# Designing a minibinder for a CheX-like protein

The target was a chemotaxis phosphatase CheX-like domain-containing protein from Spirochaetota.

Target sequence: MSDYLQQFTGALREVVREIGFEDTSISVEDIDPSSVELVASVGITGDLHGFMMLRADMQSAHNFVSKMLINMGIEPEEEEGFGQFHKEAIGEIVNQVSGRSTMMLADQNIDCNITPPTIISGQSIYSDIASCESSISHILSGNFGKIGLFVGIKNSSL

Starting binder sequence: MKVRLFPSEGIRMSPDQQEHVRDVLEGIIDNTDDPDAEIDVLAMAPREGADPADPADRLPAEEVEEWFDALIEELLEKKRRRR

The two are predicted to dock like this:
């Protein structure tokens, strides 16, 4: 496993802690494909060509956003569903994790750019991008539920 | 499969973003067996550097819809030919 892929997991851990989640854990395992109702991802370009993707069931995603707002002292709106605001909040988390990751990669002389996030939701969707040279799949668990981190490198100029 | 788009932020997607969006959608379409599946897609704008008032950065909502419709049709046809 390429050592640089662990920077994405480390970045996820740091961001989650900074936004106030305590008692979380990260395990090396794949998310249940049938559980995935939301995908939030960015493309990676430059020295690495690939992606970073968060995958979750809708309840976990909704709980994550709601609890993040509470941790930040922001009163959540009384909404019954996972709306535009929630999608944009998840997108900002993906931006923070990927931005942190690129800074860590730059310290290793790996120069990458990150695309804006793409947020996709639906019933039982599973995105598996084929033909990765290397990948990691981890699960972040906490009081919100489970969020899968899937990072894949399609090719590299290293 | 039926794709709904949330409003784009009115900002043109870069080629890198378009390529990534294509990859994600292809993966979902290839792994989804439900012919009645509906998905919602939001392609976010850059955090910085894009100006909605600048015509070079803007992409009208109807052009975004046309782009996604064409892409989804292409990916569904590609899947049908493999199976």
């Amino acid at each position: 496993m390429s050592d640089y892929l662990q920077q994405f997991t480390g970045a996820l851990r740091e961001v989650v802690r900074e936004i106030g989640f305590e008692d979380t854990s990260i395990s090396v395992e794949d998310i249940d494909p049938s559980s995935v109702e939301l995908v939030a991802s960015v493309g990676i370009t430059g020295d690495l060509h690939g992606f970073m993707m968060l995958r979750a069931d809708m309840q976990s995603a909704h709980n994550f956003v709601s609890k993040m707002l509470i941790n930040m002292g922001i009163e959540p709106e009384e909404e019954e569903g996972f709306g535009q605001f929630h999608k944009e909040a998840i997108g900002e988390i993906v931006n923070q994790v990927s931005g942190r990751s690129t800074m860590m990669l730059a310290d290793q002389n790996i120069d990458c750019n990150i695309t804006p996030p793409t947020i996709i939701s639906g019933q039982s969707i599973y995105s598996d991008i084929a033909s990765c040279e290397s990948s990691i799949s981890h699960i972040l668990s906490g009081n919100f539920g489970k969020i899968g981190l899937f990072v894949g490198i399609k090719n590299s100029s290293l | 499969m039926k794709v709904r788009l949330f409003p784009s932020e009115g900002i043109r997607m870069s080629p890198d973003q378009q390529e990534h969006v294509r990859d994600v959608l292809e993966g979902i379409i290839d792994n989804t067996d439900d012919p009645d599946a509906e998905i919602d897609v939001l392609a976010m704008a850059p955090r910085e550097g894009a100006d909605p008032a600048d015509p070079a950065d803007r992409l009208p909502a109807e052009e975004v819809e046309e782009w996604f419709d064409a892409l989804i049709e292409e990916l569904l046809e590609k899947k049908r030919r493999r199976r």

All structures and outcomes came from computing and comparing predicted interfaces, and none was measured.

## The second strand and the first helix

The first mutant combined the swaps E9M and E38F. Binder E9, in a loop, lay near the like charge of target E88, while E38, on the second strand, grazed target S121, G122 and Q123. The predicted grip on the target loosened, so the starting design remained the parent sequence. M9 found no steady partner, and F38 still only grazed the target. Binder R47 lost its salt bridge to target E92, which may have outweighed any relief of charge repulsion.

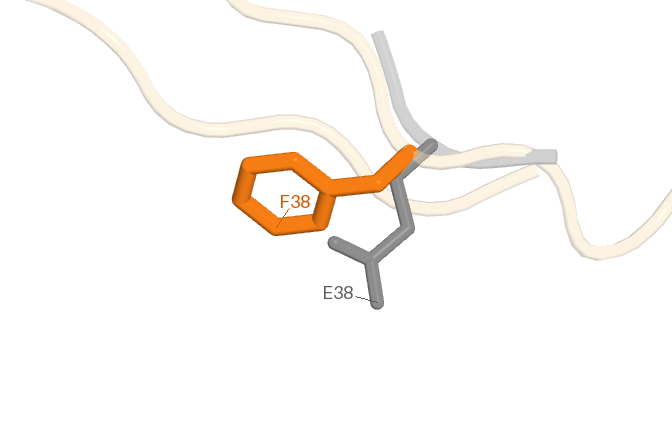
The E38F swap is shown with the old side chain gray and the new one orange; target residues, blue in other close-ups, are too distant to appear. Dashes in these pictures mark polar contacts in a single prediction; the text follows the consensus of the predictions, so the two can differ.

V24M and I28Y changed the first helix, where V24 packed against target M53 and I120, and I28 against target I120, I125 and S127. The modelled hold was essentially unchanged, and neither swap was kept. M24 reached target V39, S41, T118 and I120, whereas Y28 retained only I125. The flexible methionine may have made up for packing lost by the tyrosine.

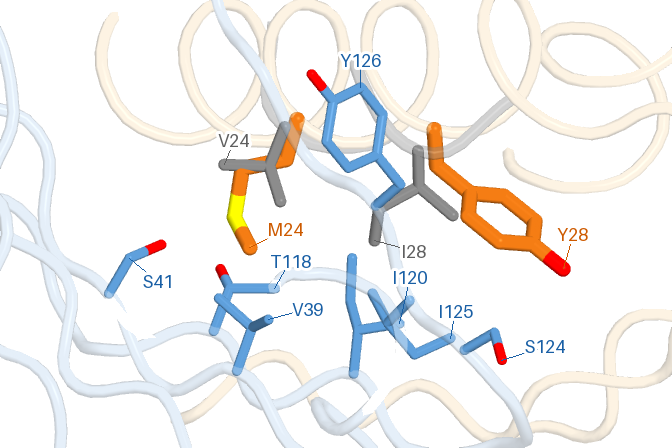
V24M and I28Y are shown with target V39, S41, T118, I120 and I125.

A43N replaced a strand residue that brushed target P117, and E65A a second-helix residue with no steady target contact. Predicted affinity rose, and this mutant became the parent sequence. The amide of N43 hydrogen-bonded to target T118, while A65 stayed off the interface. The bond offered a possible explanation, but the swaps were not tested separately.

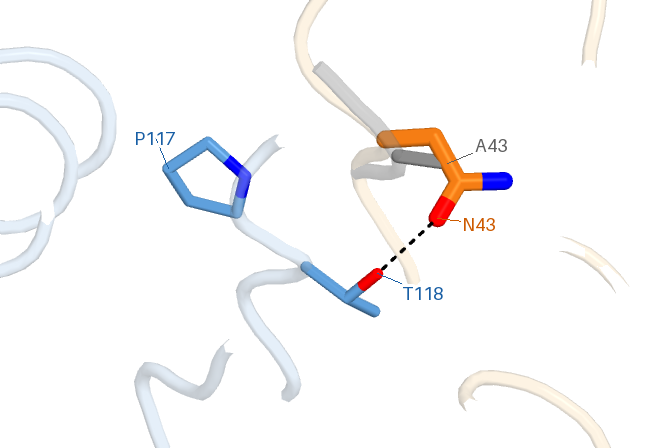
A43N is shown beside target P117 and T118.

The next mutant carried D16E and I28L in the first helix. D16 had packed against and hydrogen-bonded to target T45, and I28 had rested on target I120, I125 and S127. The computed grip loosened sharply, and the parent sequence stood. E16 kept the packing without the hydrogen bond, and L28 held only target I125. Other mutants tolerated similar losses, so these contacts did not explain the size of the drop.

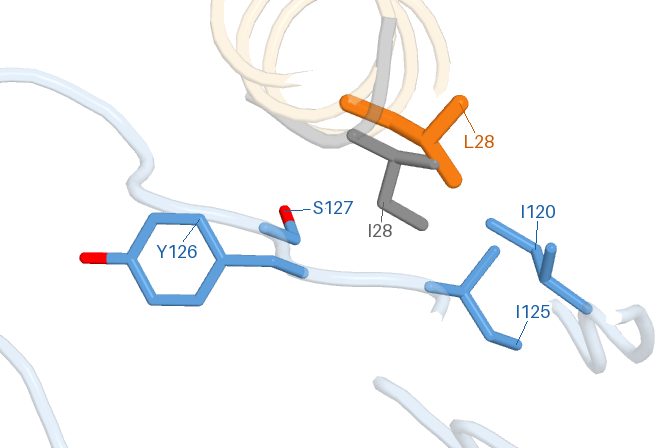
I28L is shown with target I120, I125, Y126 and S127.

## The loop beyond the strand

P52G and P60D removed two binder loop prolines, of which P52 skimmed target N113 and P60 had no lasting contact. With these swaps the predicted hold tightened, and both entered the parent sequence. Neither new residue touched the target steadily, so the contacts gave no reason for the gain. Proline restricts the backbone, and a freer loop might have let nearby interface residues settle better.

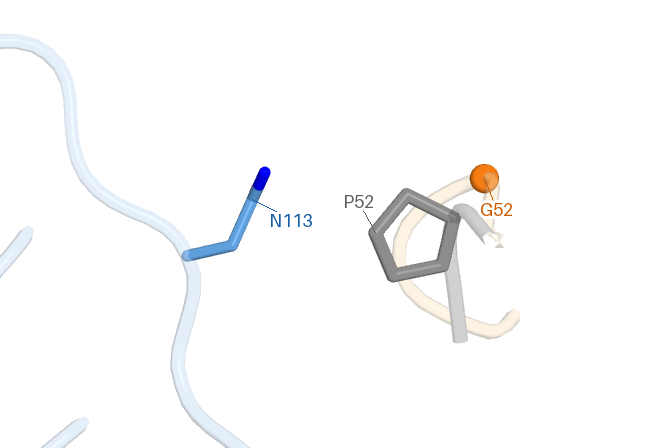
P52G is shown near target N113.

## The helix face and the strand edge

V21A and V24A shortened two helix residues, V21 against target T118 and V24 against target M53 and I120. Expected affinity fell, and the swaps were discarded. Both alanines made only glancing contact, and binder D16 lost its hydrogen bond to target T45. The small methyl groups probably left the face of the target's strands less well covered.

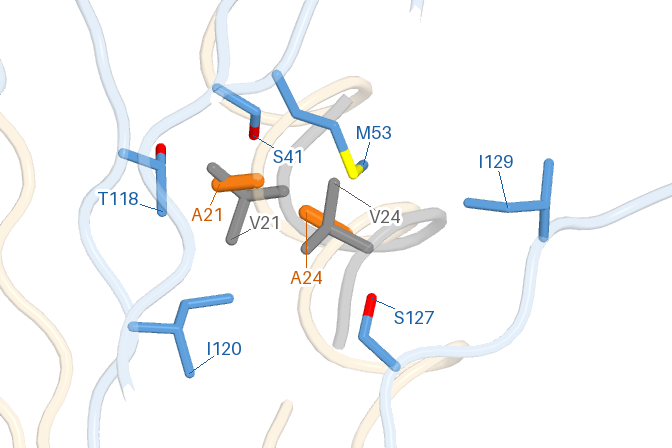
V21A and V24A are shown with target S41, M53, T118 and I120.

I28V trimmed the side chain lying on target I120, I125 and S127. It came with L42M, at a strand position that packed against target Q84 and I119 and shared a backbone hydrogen bond with I119. The modelled grip neither tightened nor loosened appreciably, leaving the parent sequence in place. V28 touched only target I125, while M42 kept the backbone bond and lay along target K87, E88 and I119. Its reach may have offset the thinner helix packing.

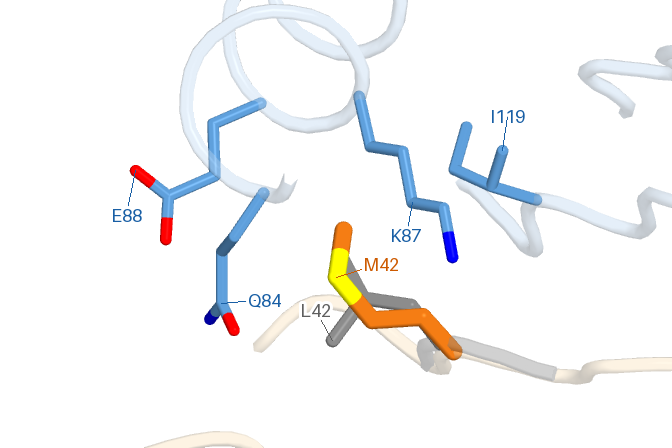
L42M is shown with target Q84, K87, E88 and I119.

I28K and L42A altered the same isoleucine, beside target I120 and I125, and the same leucine, beside target Q84 and I119. The predicted hold loosened greatly, and the mutant was set aside. K28 packed against target I125 and hydrogen-bonded to its backbone, but left I120 and S127. A42 retained only its backbone bond. A charge beside hydrophobic residues, together with lost strand packing, was a likely cause.

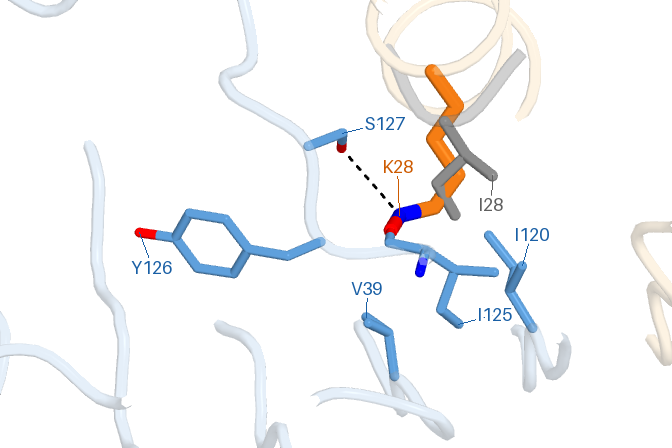
I28K is shown with target V39, I120, I125, Y126 and S127.

D16G and N31G removed side chains at opposite ends of the first helix. D16 had hydrogen-bonded to target T45, and N31 to the backbone of target Y126, each also packing against its partner. Computed affinity fell, so neither swap was retained. G16 merely brushed target T115, and G31 target Y126. The lost contacts may have mattered, as may glycine's tendency to destabilize helices.

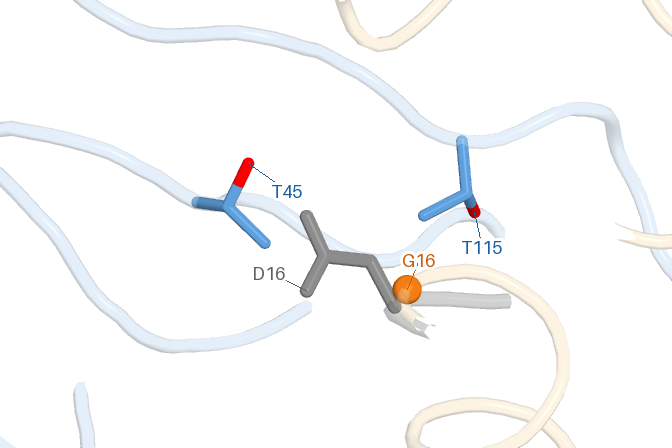
D16G is shown with target T45 and T115.

V24A was next paired with L42F, replacing the valine on target M53 and I120 and the leucine on target Q84 and I119. The predicted grip stayed about the same, and the parent sequence was kept. A24 scarcely reached the target, but F42 spread across target Q84, K87, E88 and I119 with its backbone bond intact. Either the ring compensated for the alanine, or the earlier double-alanine loss depended on V21A.

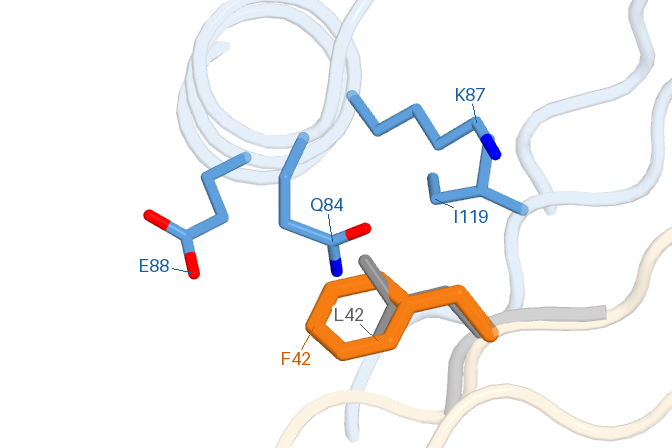
L42F is shown among target Q84, K87, E88 and I119.

F6H changed a first-strand residue that grazed target Q84, and I28F put a ring in place of the isoleucine on target I120, I125 and S127. The modelled hold weakened severely, and both swaps were dropped. H6 still grazed target Q84, but F28 lay against target G122, S124 and I125. The binder shifted, parting its D16 from target T45 and its Q17 from target P116. The ring may have fitted poorly here, although tyrosine had been tolerated alongside V24M, so bulk alone was no explanation.

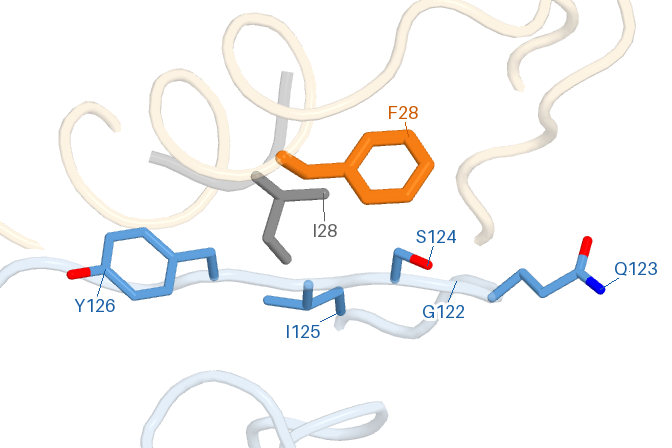
I28F is shown with target G122, S124 and I125, the old binder overlaid on the new pose.

## The strand pairing and its surroundings

E38N and L42A both fell on the second strand, where E38 skimmed target S121 and G122, and L42 packed against target Q84 and I119. Predicted affinity fell, and the parent sequence was unchanged. N38 remained peripheral, while A42 kept its backbone bond to target I119 but lost its packing. Both mutants containing L42A thus fared worse, suggesting that this position needed a substantial side chain as well as backbone pairing.

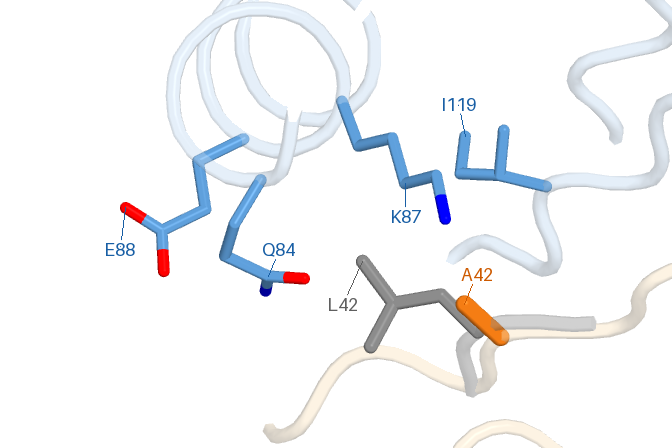
L42A is shown beside target Q84, K87, E88 and I119.

I39S and A45M changed residues in only light contact, strand residue I39 with target I120 and S121, and loop residue A45 with target P116. The computed grip loosened dramatically, and the mutant was rejected. Both new side chains remained marginal, and binder R47 no longer packed against target N95. These small changes did not account for the drop, though serine may have removed hydrophobic support within the binder.

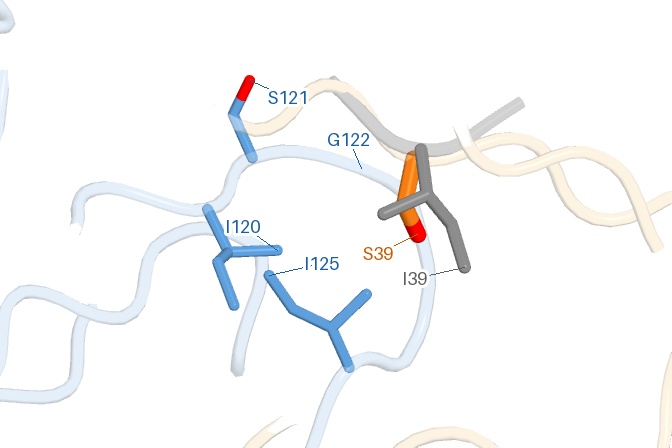
I39S is shown with target I120, S121, G122 and I125.

D16Q replaced the helix aspartate bonded to target T45, and D40G a strand residue whose backbone paired with target S121. The expected hold was about the same, and neither swap was adopted. Q16 packed against target T45 without a hydrogen bond, suggesting that this bond was dispensable. G40 preserved the pairing, as expected of an interaction between main-chain atoms.

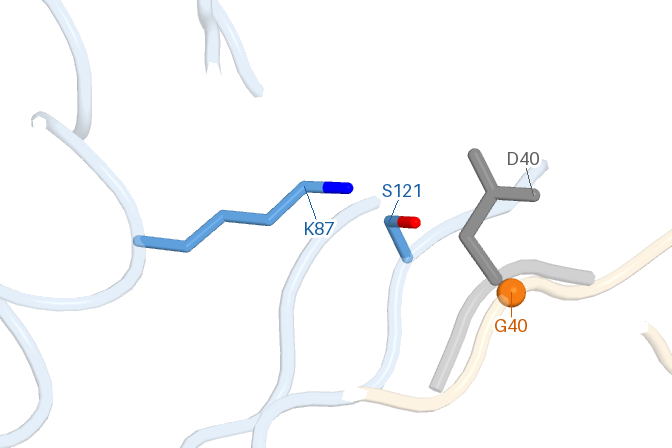
D40G is shown with target K87 and S121.

L42Y replaced the leucine on target Q84 and I119, while D69E altered a second-helix residue with no steady target contact. Predicted affinity held roughly steady, and the parent sequence stayed. E69 remained off the interface. Y42 kept the backbone pairing, packed against target Q84, K87, E88 and I119, and hydrogen-bonded to Q84 and E88. Such bonds may have gained little because they replaced bonds to water.

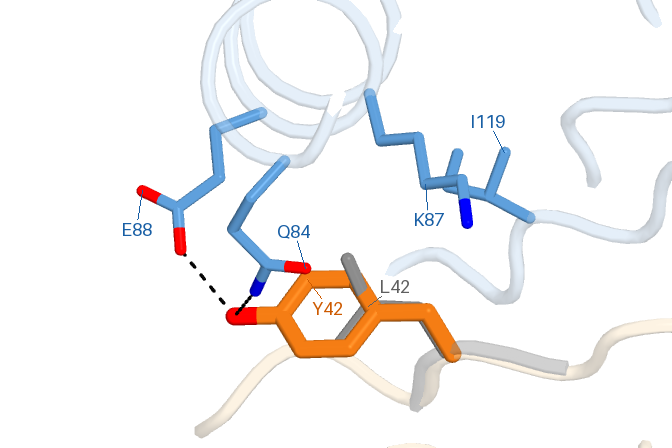
L42Y is shown against target Q84, K87, E88 and I119.

## Polar contacts along the helix and strand

D23Y and D40N replaced a helix aspartate that formed a salt bridge with target K154 and the strand aspartate paired with target S121. The modelled grip was much as before, and the swaps were not carried forward. Y23 packed against target F51, A130 and K154 and hydrogen-bonded to the A130 backbone, while N40 maintained the strand pairing. The ring's contacts seemed an even exchange for the salt bridge.

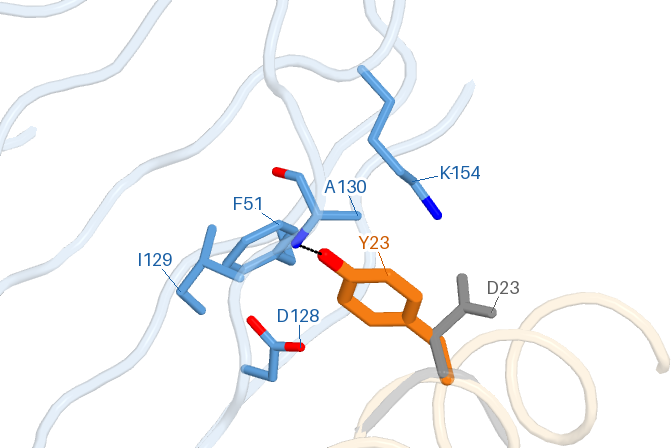
D23Y is shown with target F51, A130 and K154.

N43A removed the strand asparagine bonded to target T118, and R58Y changed a loop residue with no lasting target contact. With these swaps the predicted hold tightened, and the mutant became the parent sequence. A43 only brushed target P117 and Y58 found no steady partner, though binder L42 gained packing against target E88. The contacts did not clearly explain the gain, but the asparagine's hydrogen bond was evidently not essential.

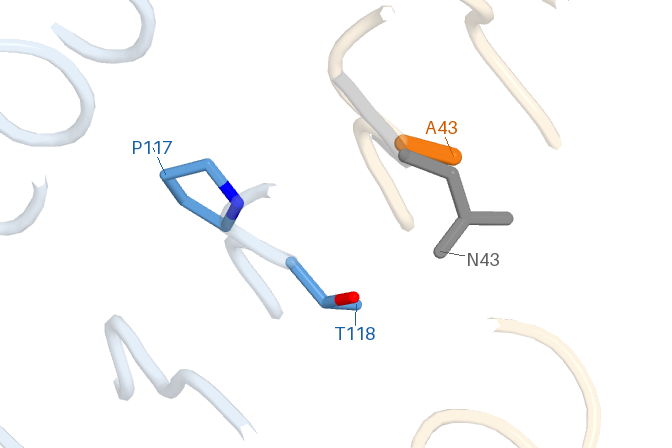
N43A is shown beside target P117 and T118.

## The interface as a whole

The best design overall was: MKVRLFPSEGIRMSPDQQEHVRDVLEGIIDNTDDPDAEIDVLAMAPREGADGADPADYLDAEEVAEWFDALIEELLEKKRRRR

It carried P52G, R58Y, P60D and E65A, with position 43 back at alanine. Its interface was modelled with confidence, and its predicted binding was far better than that of the starting design. None of these swaps touched the target steadily, so any benefit was probably indirect, perhaps through loop shape or charge.

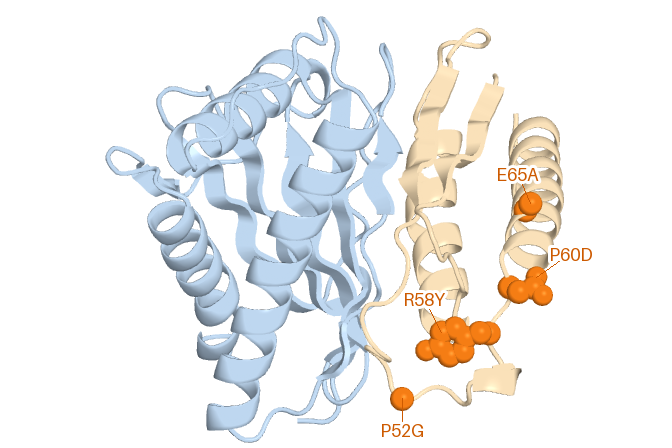
The final complex is shown with the target pale blue, the binder pale orange and side chains that differ from the start as orange spheres.

The predictions favored a helix with a hydrophobic face, placing binder V21, V24, L25 and I28 over target T118, M53, I120 and I125. Isoleucine was the safest choice at binder position 28: mutants with valine or tyrosine broke even, while those with leucine, lysine or phenylalanine fared far worse, always alongside a second swap. Polar binder residues completed this face, with D16 on target T45, Q17 on target P116, the unvaried H20 on target S41 and N31 on target Y126.

Beside the helix, the predictions favored a strand and loop pairing the backbones of binder residues 40, 42 and 44 with target S121, I119 and P117. Binder position 40 accepted even glycine, whereas 42 suited a large side chain such as leucine, methionine, phenylalanine or tyrosine. Extra hydrogen bonds brought no reliable gain. The binder changes to avoid were alanine at 42, alanines at both 21 and 24, glycines at both 16 and 31, and the pairs E9M with E38F and I39S with A45M.